A phenylalanine in a loop of Aminopeptidase N from Alphaproteobacteria stood out at this binding site, surrounded by side chains from a 93-residue helical minibinder. Beside it, the target's helices offered a nonpolar surface bordered by arginines.

Target sequence: MIGSFANGNPTGFNRKDGAGYELLADCALRIDKFNPNMAARLLGAFESWRILEPGRQARAKASLEGLANAELSNDSYEIVSKTLGDE

Starting binder sequence: PSLADVLVMIVEAGGFPDDAIFNAIMALVRAREAISIGESPRIIIANLRELRRNIENLIRAAEQQPGSPVAERIRRELIRSRREVERAIRRYQ

Here is the predicted structure of the unmutated complex.
């Protein structure tokens, strides 16, 4: 049964729930451990979150808030804080 | 492993061009978001084709590391992921 799930949709291409921003946050958090500069570049993609339609905006914001509570490098934390806050 | 998992493995392994990795991650994110928000099939296919092109760039980068077992594993996973993207393109055609 596990093999069926792996073969059916391993990349999640059929999701319709804002999976792009959740994926970006997950990748950035995991990459931050190995390459903080690249993680910070990826997190820069959140800069436009405020212009998204309300449902996606809320999920993007939730992803950013989760990142702000995670253990991030200084570079990544600064980007997340700036994006959420007075920027 | 998912394509996202493979891309993180590539960062962990090192030796791949940073821009190629960055572009592939962003292409994956854009394709996932386009599907999530219900963009037209034409727009979804365009994003999936961009993702495929970026996967192909990473396959070529892995081929430039002969004798590396890690790069060899990464290449195999990328080829598998490319097939999955191709299958997704067919679903939207």
């Amino acid at each position: 049964m596990i093999g069926s799930f792996a073969n059916g949709n391993p990349t999640g291409f059929n999701r319709k729930d804002g999976a792009g921003y959740e994926l970006l946050a997950d990748c950035a958090l995991r990459i931050d451990k190995f390459n903080p500069n690249m993680a910070a570049r990826l997190l820069g993609a959140f800069e436009s979150w405020r212009i998204l339609e309300p449902g996606r905006q809320a999920r993007a914001k939730a992803s950013l808030e989760g990142l702000a509570n995670a253990e991030l490098s200084n570079d990544s934390y600064e980007i997340v804080s700036k994006t959420l806050g007075d920027e | 492993p998912s394509l996202a998992d493979v891309l993180v493995m590539i960062v962990e392994a090192g030796g791949f061009p940073d821009d190629a990795i960055f572009n592939a991650i962003m292409a994956l994110v854009r394709a996932r978001e386009a599907i999530s928000i219900g963009e037209s099939p034409r727009i979804i296919i365009a994003n999936l084709r961009e993702l495929r092109r970026n996967i192909e760039n990473l396959i070529r980068a892995a081929e430039q590391q002969p004798g590396s077992p890690v790069a060899e594993r990464i290449r195999r996973e990328l080829i598998r992921s490319r097939r999955e993207v191709e299958r997704a393109i067919r679903r939207y055609q």

All structures and binding changes described here were predicted by computation, not observed in experiments. Each candidate was built on the best design so far, called the parent.

## Candidate 1: positions 25, 51 and 84

In silico, Ile25→Leu/Leu51→Glu/Glu84→Asp left affinity about the same. In binder helix 2, Leu25 still touched target Cys27 and Leu42 and also reached Ile31. Binder positions 28 and 51 lost target Phe13, and position 84 lost target Pro10, so those contacts were either dispensable or compensated. The starting design remained the parent.

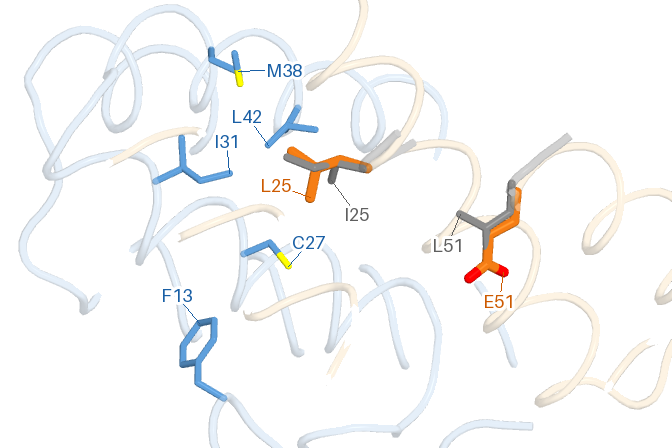
Ile25→Leu/Leu51→Glu near target Phe13, Cys27 and Leu42, with old side chains gray, new ones orange and target residues blue. Throughout, dashed lines are the polar contacts of just the one model drawn; the discussion ignores those that don't recur across predictions.

## Candidate 2: positions 3, 8 and 12

The Leu3→Met/Val8→Phe/Glu12→Tyr variant's predicted hold was neither firmer nor looser than the parent's. Along binder helix 1, Met3 reached target Phe13, the larger Phe8 spread from target Arg30 onto Cys27 and Ile31, and Tyr12 stayed against target Phe34. Salt bridges formed to target Arg56 and Arg59, while binder Asp5 lost its bridge to Arg30. The added bulk was not kept.

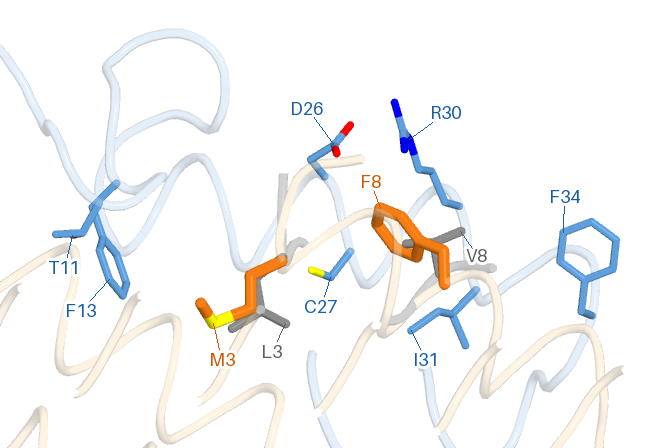
Val8→Phe/Leu3→Met near target Phe13, Cys27, Arg30 and Ile31.

## Candidate 3: positions 31 and 33

Relative to the parent, Ala31→Val/Glu33→Asp seemed to leave modelled complex formation unaffected, and was set aside. Binder Val31 rested more fully on target Phe13. The shorter Asp33 gave up target Tyr21 and a hydrogen bond to the Gly20 backbone, but preserved the salt bridge with Arg56.

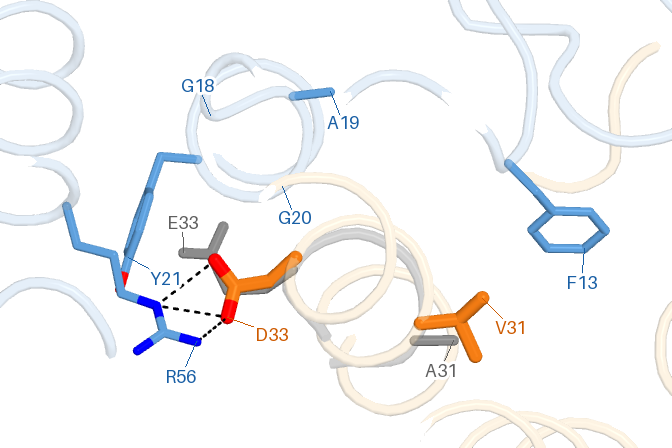
Glu33→Asp/Ala31→Val near target Phe13, Gly20 and Arg56.

## Candidate 4: positions 25 and 28

Carrying Ile25→Val/Leu28→His, the binder was predicted to bind better, and it became the parent. The smaller Val25 still covered target Cys27 and Leu42, while His28 kept target Leu23 but left Phe13. Farther along helix 2, Arg32 and Glu33 settled against target Ala19 and Gly20, respectively. A polar histidine may have suited the edge of the target loop, though neither mutation was tested alone.

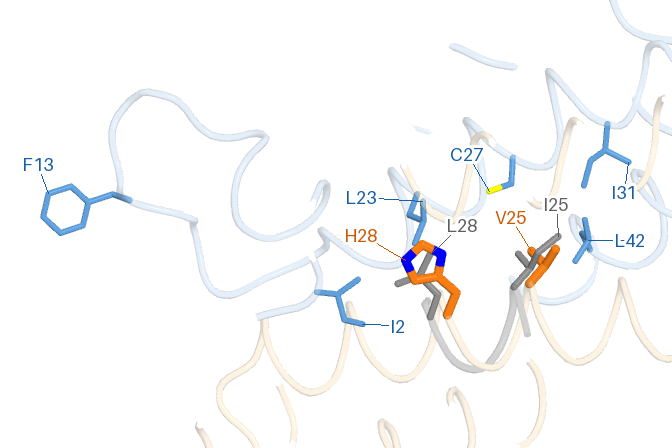
Ile25→Val/Leu28→His near target Phe13, Leu23, Cys27 and Leu42.

## Candidate 5: positions 21 and 25

Ile21→Val/Val25→Thr did not appreciably alter computed affinity, so the parent stayed. The binder shifted, yet its Val21 still met target Met38 and its Thr25 still met target Cys27 and Leu42. Threonine has nearly the shape of valine, which probably let it fill the same space.

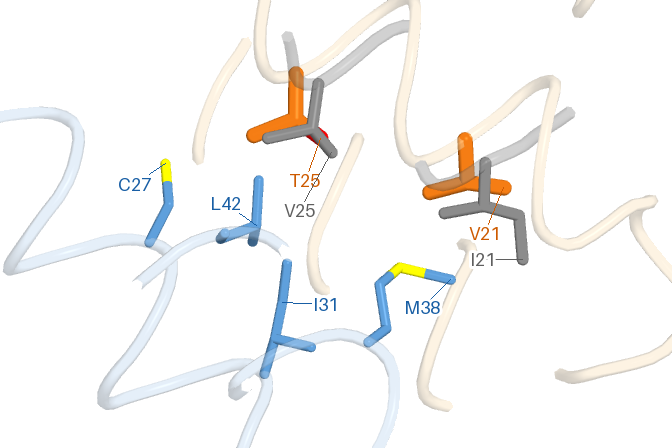
Val25→Thr/Ile21→Val near target Cys27, Met38 and Leu42.

## Candidate 6: positions 32 and 88

Judged against the parent, the Arg32→Met/Ala88→Leu variant had a similar predicted grip and was not adopted. Binder Met32 kept target Leu23 and exchanged Ala19 and Gly20 for Phe13. From helix 4, Leu88 reached target Pro10 and Phe13. As the binder moved, its Glu33 switched from target Arg56 to Arg59, keeping a positive partner.

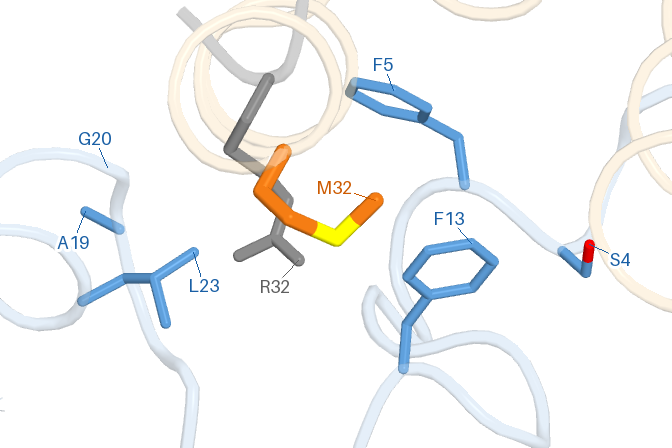
Arg32→Met near target Phe13, Ala19, Gly20 and Leu23.

## Candidate 7: positions 21, 25 and 61

Ile21→Thr/Val25→Thr/Ala61→Ser appeared neither to favor nor to disfavor the modelled complex. Despite a change in the binder's placement, the threonines maintained packing with target Met38, Cys27 and Leu42, again suggesting that small branched side chains sufficed. Ser61, in helix 3, made no lasting contact. The parent was retained.

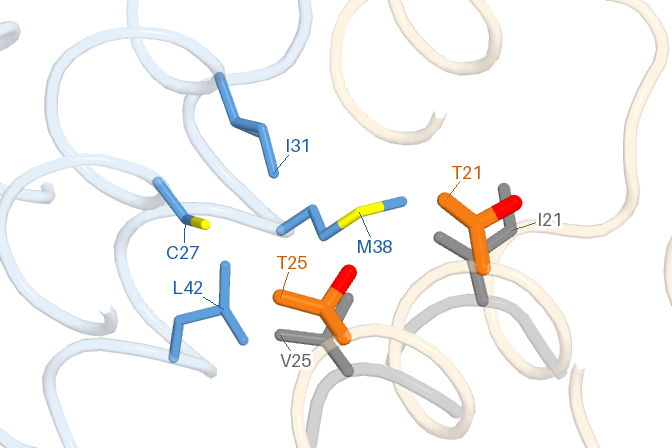
Val25→Thr/Ile21→Thr near target Cys27, Met38 and Leu42.

## Candidate 8: positions 32 and 88

With Arg32→Gln/Ala88→Leu, the binder was expected to bind like the parent, which stayed in place. Binder Gln32 lay against target Phe13, Ala19 and Leu23, and binder Leu88 again reached Phe13. As in candidate 6, more packing around that ring came with no net gain.

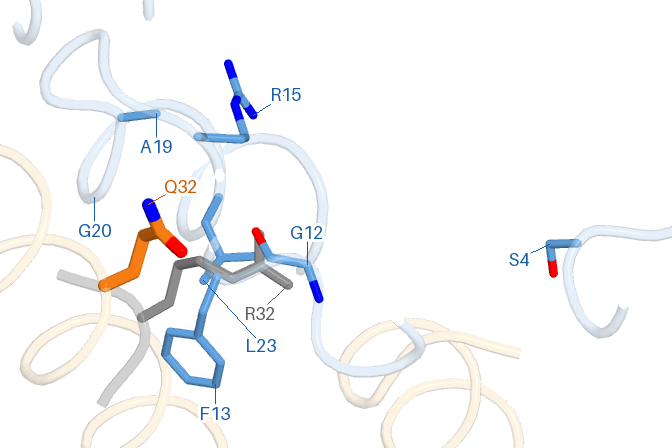
Arg32→Gln near target Phe13, Ala19 and Leu23.

## Candidate 9: positions 33 and 51

In silico, Glu33→Leu/Leu51→Asp lowered affinity and was discarded. Binder Leu33 still touched target Gly20, but lost the hydrogen bond to its backbone, the packing against Tyr21 and the salt bridge with Arg56. Position 51 had no persistent target contact before or after in this comparison. Removing the acid at 33 was a plausible cause, although aspartate may also have unsettled helix 3.

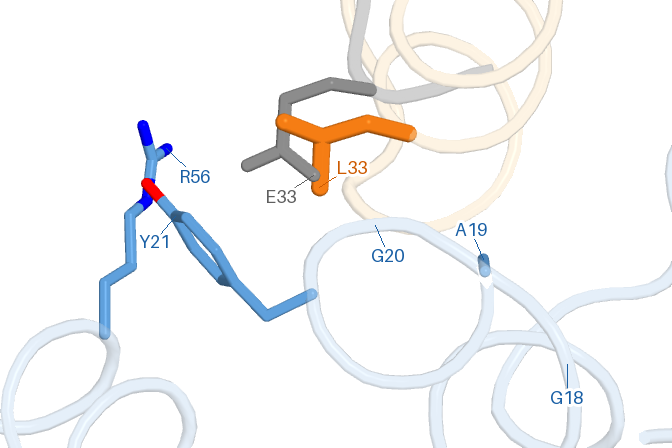
Glu33→Leu near target Gly20, Tyr21 and Arg56.

## Candidate 10: positions 22, 33 and 37

The Phe22→Pro/Glu33→Asp/Ile37→Met variant's predicted hold was firmer, making it the new parent. Binder Phe22 had leaned on target Arg41 and Leu42, whereas Pro22 met target Met38. Binder Asp33 kept the salt bridge to target Arg56, and Met37 still lay against that arginine.

The binder repositioned, so that its Ser2 and the backbone of its Ala4 hydrogen-bonded to target Asp17, while its Val11 replaced its Asp18 against Met38. Proline is often tolerated near the start of a helix, and removing the bulky ring may have allowed this move. Asp33 had brought no gain in candidate 3, but no mutation's share was isolated.

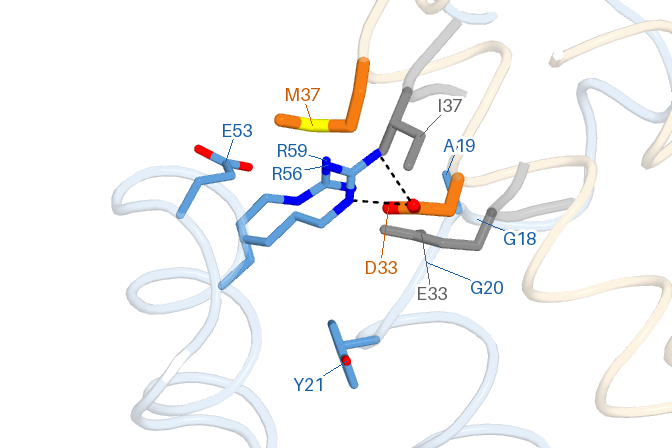
Glu33→Asp/Ile37→Met near target Gly20, Arg56 and Arg59.

## Candidate 11: positions 32 and 82

Relative to the new parent, Arg32→Leu/Arg82→Lys left predicted complex formation about the same and was dropped. Binder Arg32 had hydrogen-bonded to the target backbone at Phe13, Asp17 and Gly18, whereas Leu32 merely touched target Leu23. The bonds from binder Ser2 and Ala4 also disappeared, and position 82 stayed off the interface. The contacts did not explain why these losses cost so little.

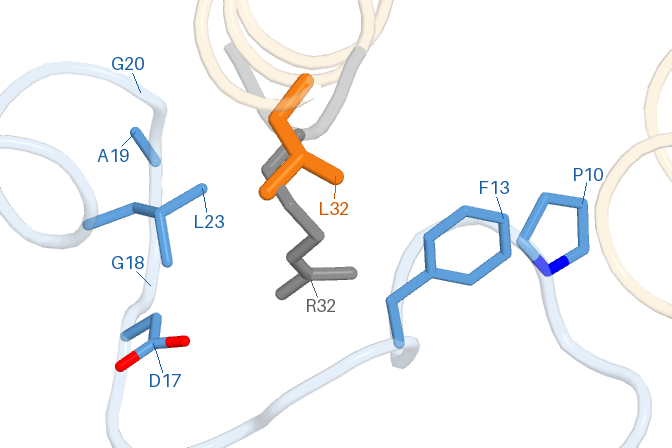
Arg32→Leu near target Phe13, Asp17, Gly18 and Leu23.

## Candidate 12: positions 5, 39 and 51

Carrying Asp5→Pro/Glu39→Met/Leu51→Ile, the binder was predicted to bind far worse and was rejected. Binder positions 5 and 39 lost their salt bridges to target Arg30 and Arg56, and position 51 lost target Phe13. The binder shifted, gaining some packing but parting from target Asp17 and breaking its Asp19 bridge to target Arg41. Candidate 2 had tolerated losing the Arg30 bridge, so the damage may have come from the combined losses or from proline disturbing helix 1.

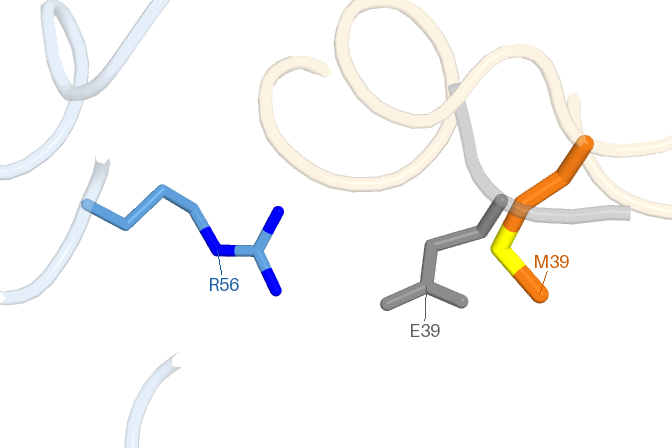
Glu39→Met near target Arg56.

## Candidate 13: positions 27, 32 and 35

Ala27→Ser/Arg32→Leu/Ile35→Met made little difference to computed affinity, leaving the parent in place. Binder Leu32 lacked arginine's hydrogen bonds but still covered target Phe13, Ala19 and Leu23. Binder Met35 gained Phe13 as binder His28 withdrew from it and from target Asp17, perhaps an even trade. Ser27 found no stable partner on the target.

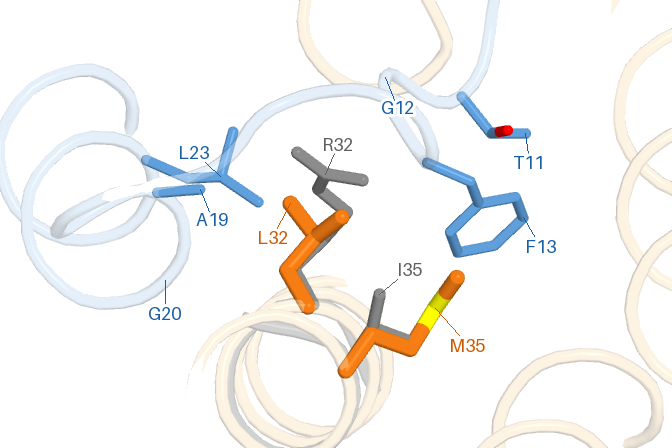
Arg32→Leu/Ile35→Met near target Phe13, Ala19 and Leu23, with the parent superimposed on the new pose.

## Candidate 14: positions 32 and 84

The Arg32→Glu/Glu84→Lys variant's modelled hold matched the parent's, and it was not carried forward. Binder Glu32 lost the hydrogen bonds to the target loop but stayed against its Phe13 and nearby Leu23, while binder Lys84 only grazed Phe13. Tolerance of a charge reversal suggested that position 32 contributed mainly through its carbon chain.

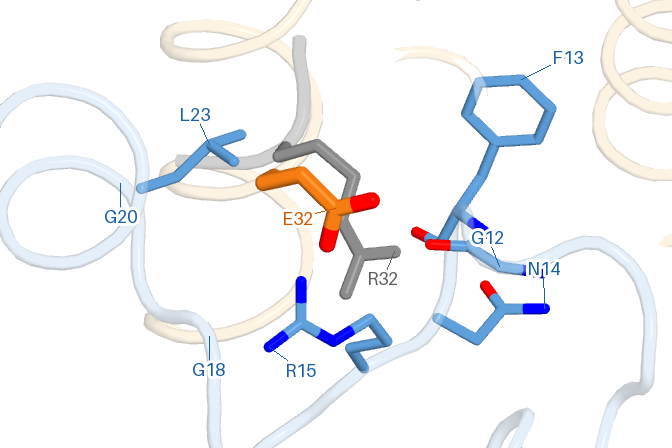
Arg32→Glu near target Phe13, Arg15 and Leu23.

## Candidate 15: positions 18, 84 and 85

Asp18→Ser/Glu84→Gln/Val85→Ile seemed to leave computed complex formation unaffected, so the parent stood. Binder positions 18 and 84 only brushed the target before and after, and Ile85 took over valine's contact with target Phe13. The binder moved, and its Ser2 and Ala4 again released target Asp17 without evident cost.

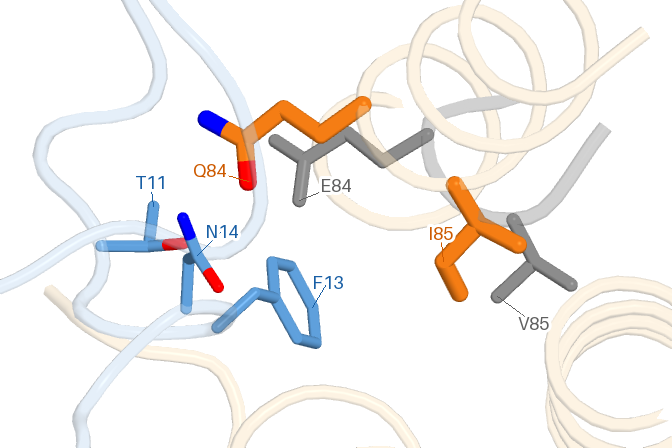
Glu84→Gln/Val85→Ile near target Thr11, Phe13 and Asn14.

## Candidate 16: positions 3, 11 and 33

With Leu3→Val/Val11→Ala/Asp33→Val, the binder was expected to bind far worse than the parent. Binder Val33 touched target Gly20, Tyr21 and Arg56 but could not form the salt bridge. The smaller Ala11 kept target Ile31 and traded Met38 for Phe34. Position 3 remained marginal, and its neighbors lost their bonds to target Asp17. As in candidate 9, suspicion fell on the missing acid at 33, though the other mutations may have contributed.

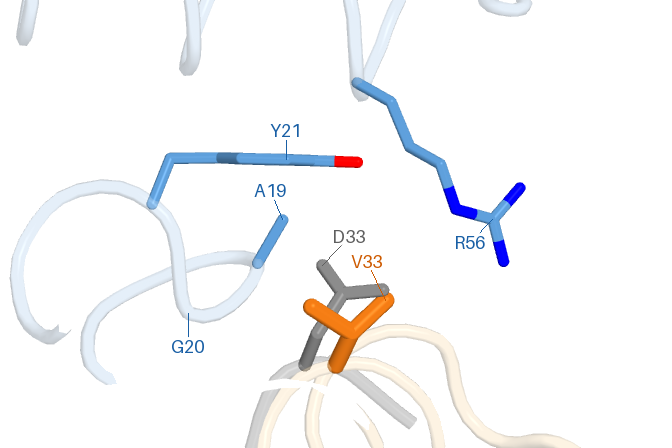
Asp33→Val near target Gly20, Tyr21 and Arg56.

## The resulting design and its lessons

Candidate 10 was the best predicted binder overall, carrying Phe22→Pro/Ile25→Val/Leu28→His/Glu33→Asp/Ile37→Met relative to the start, with a confidently modelled interface.

Final sequence: PSLADVLVMIVEAGGFPDDAIPNAVMAHVRARDAISMGESPRIIIANLRELRRNIENLIRAAEQQPGSPVAERIRRELIRSRREVERAIRRYQ

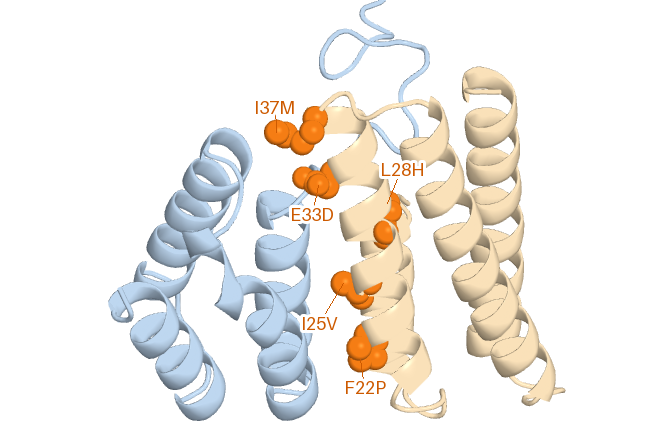
The final complex, with the target pale blue, the binder pale orange and side chains that differ from the start as orange spheres.

The predictions favored acids facing the target's arginines, most clearly aspartate or glutamate at binder position 33 near target Arg56. Binder Asp5, Asp19 and Glu39 paired with target Arg30, Arg41 and Arg56, respectively. Between these charges, binder positions 8, 11, 21, 25, 26 and 29 covered the target's helices with nonpolar side chains, although threonine was tolerated at 21 and 25. Val25 with His28, and Pro22 with Asp33 and Met37, were favored as groups.

Binder Leu48, Leu51 and Val85 surrounded target Phe13, where extra bulk brought no predicted gain, and position 32 accepted varied side chains that reached target Leu23. The changes to avoid were those that replaced salt-bridging acids with nonpolar residues, a feature of every candidate predicted to bind worse.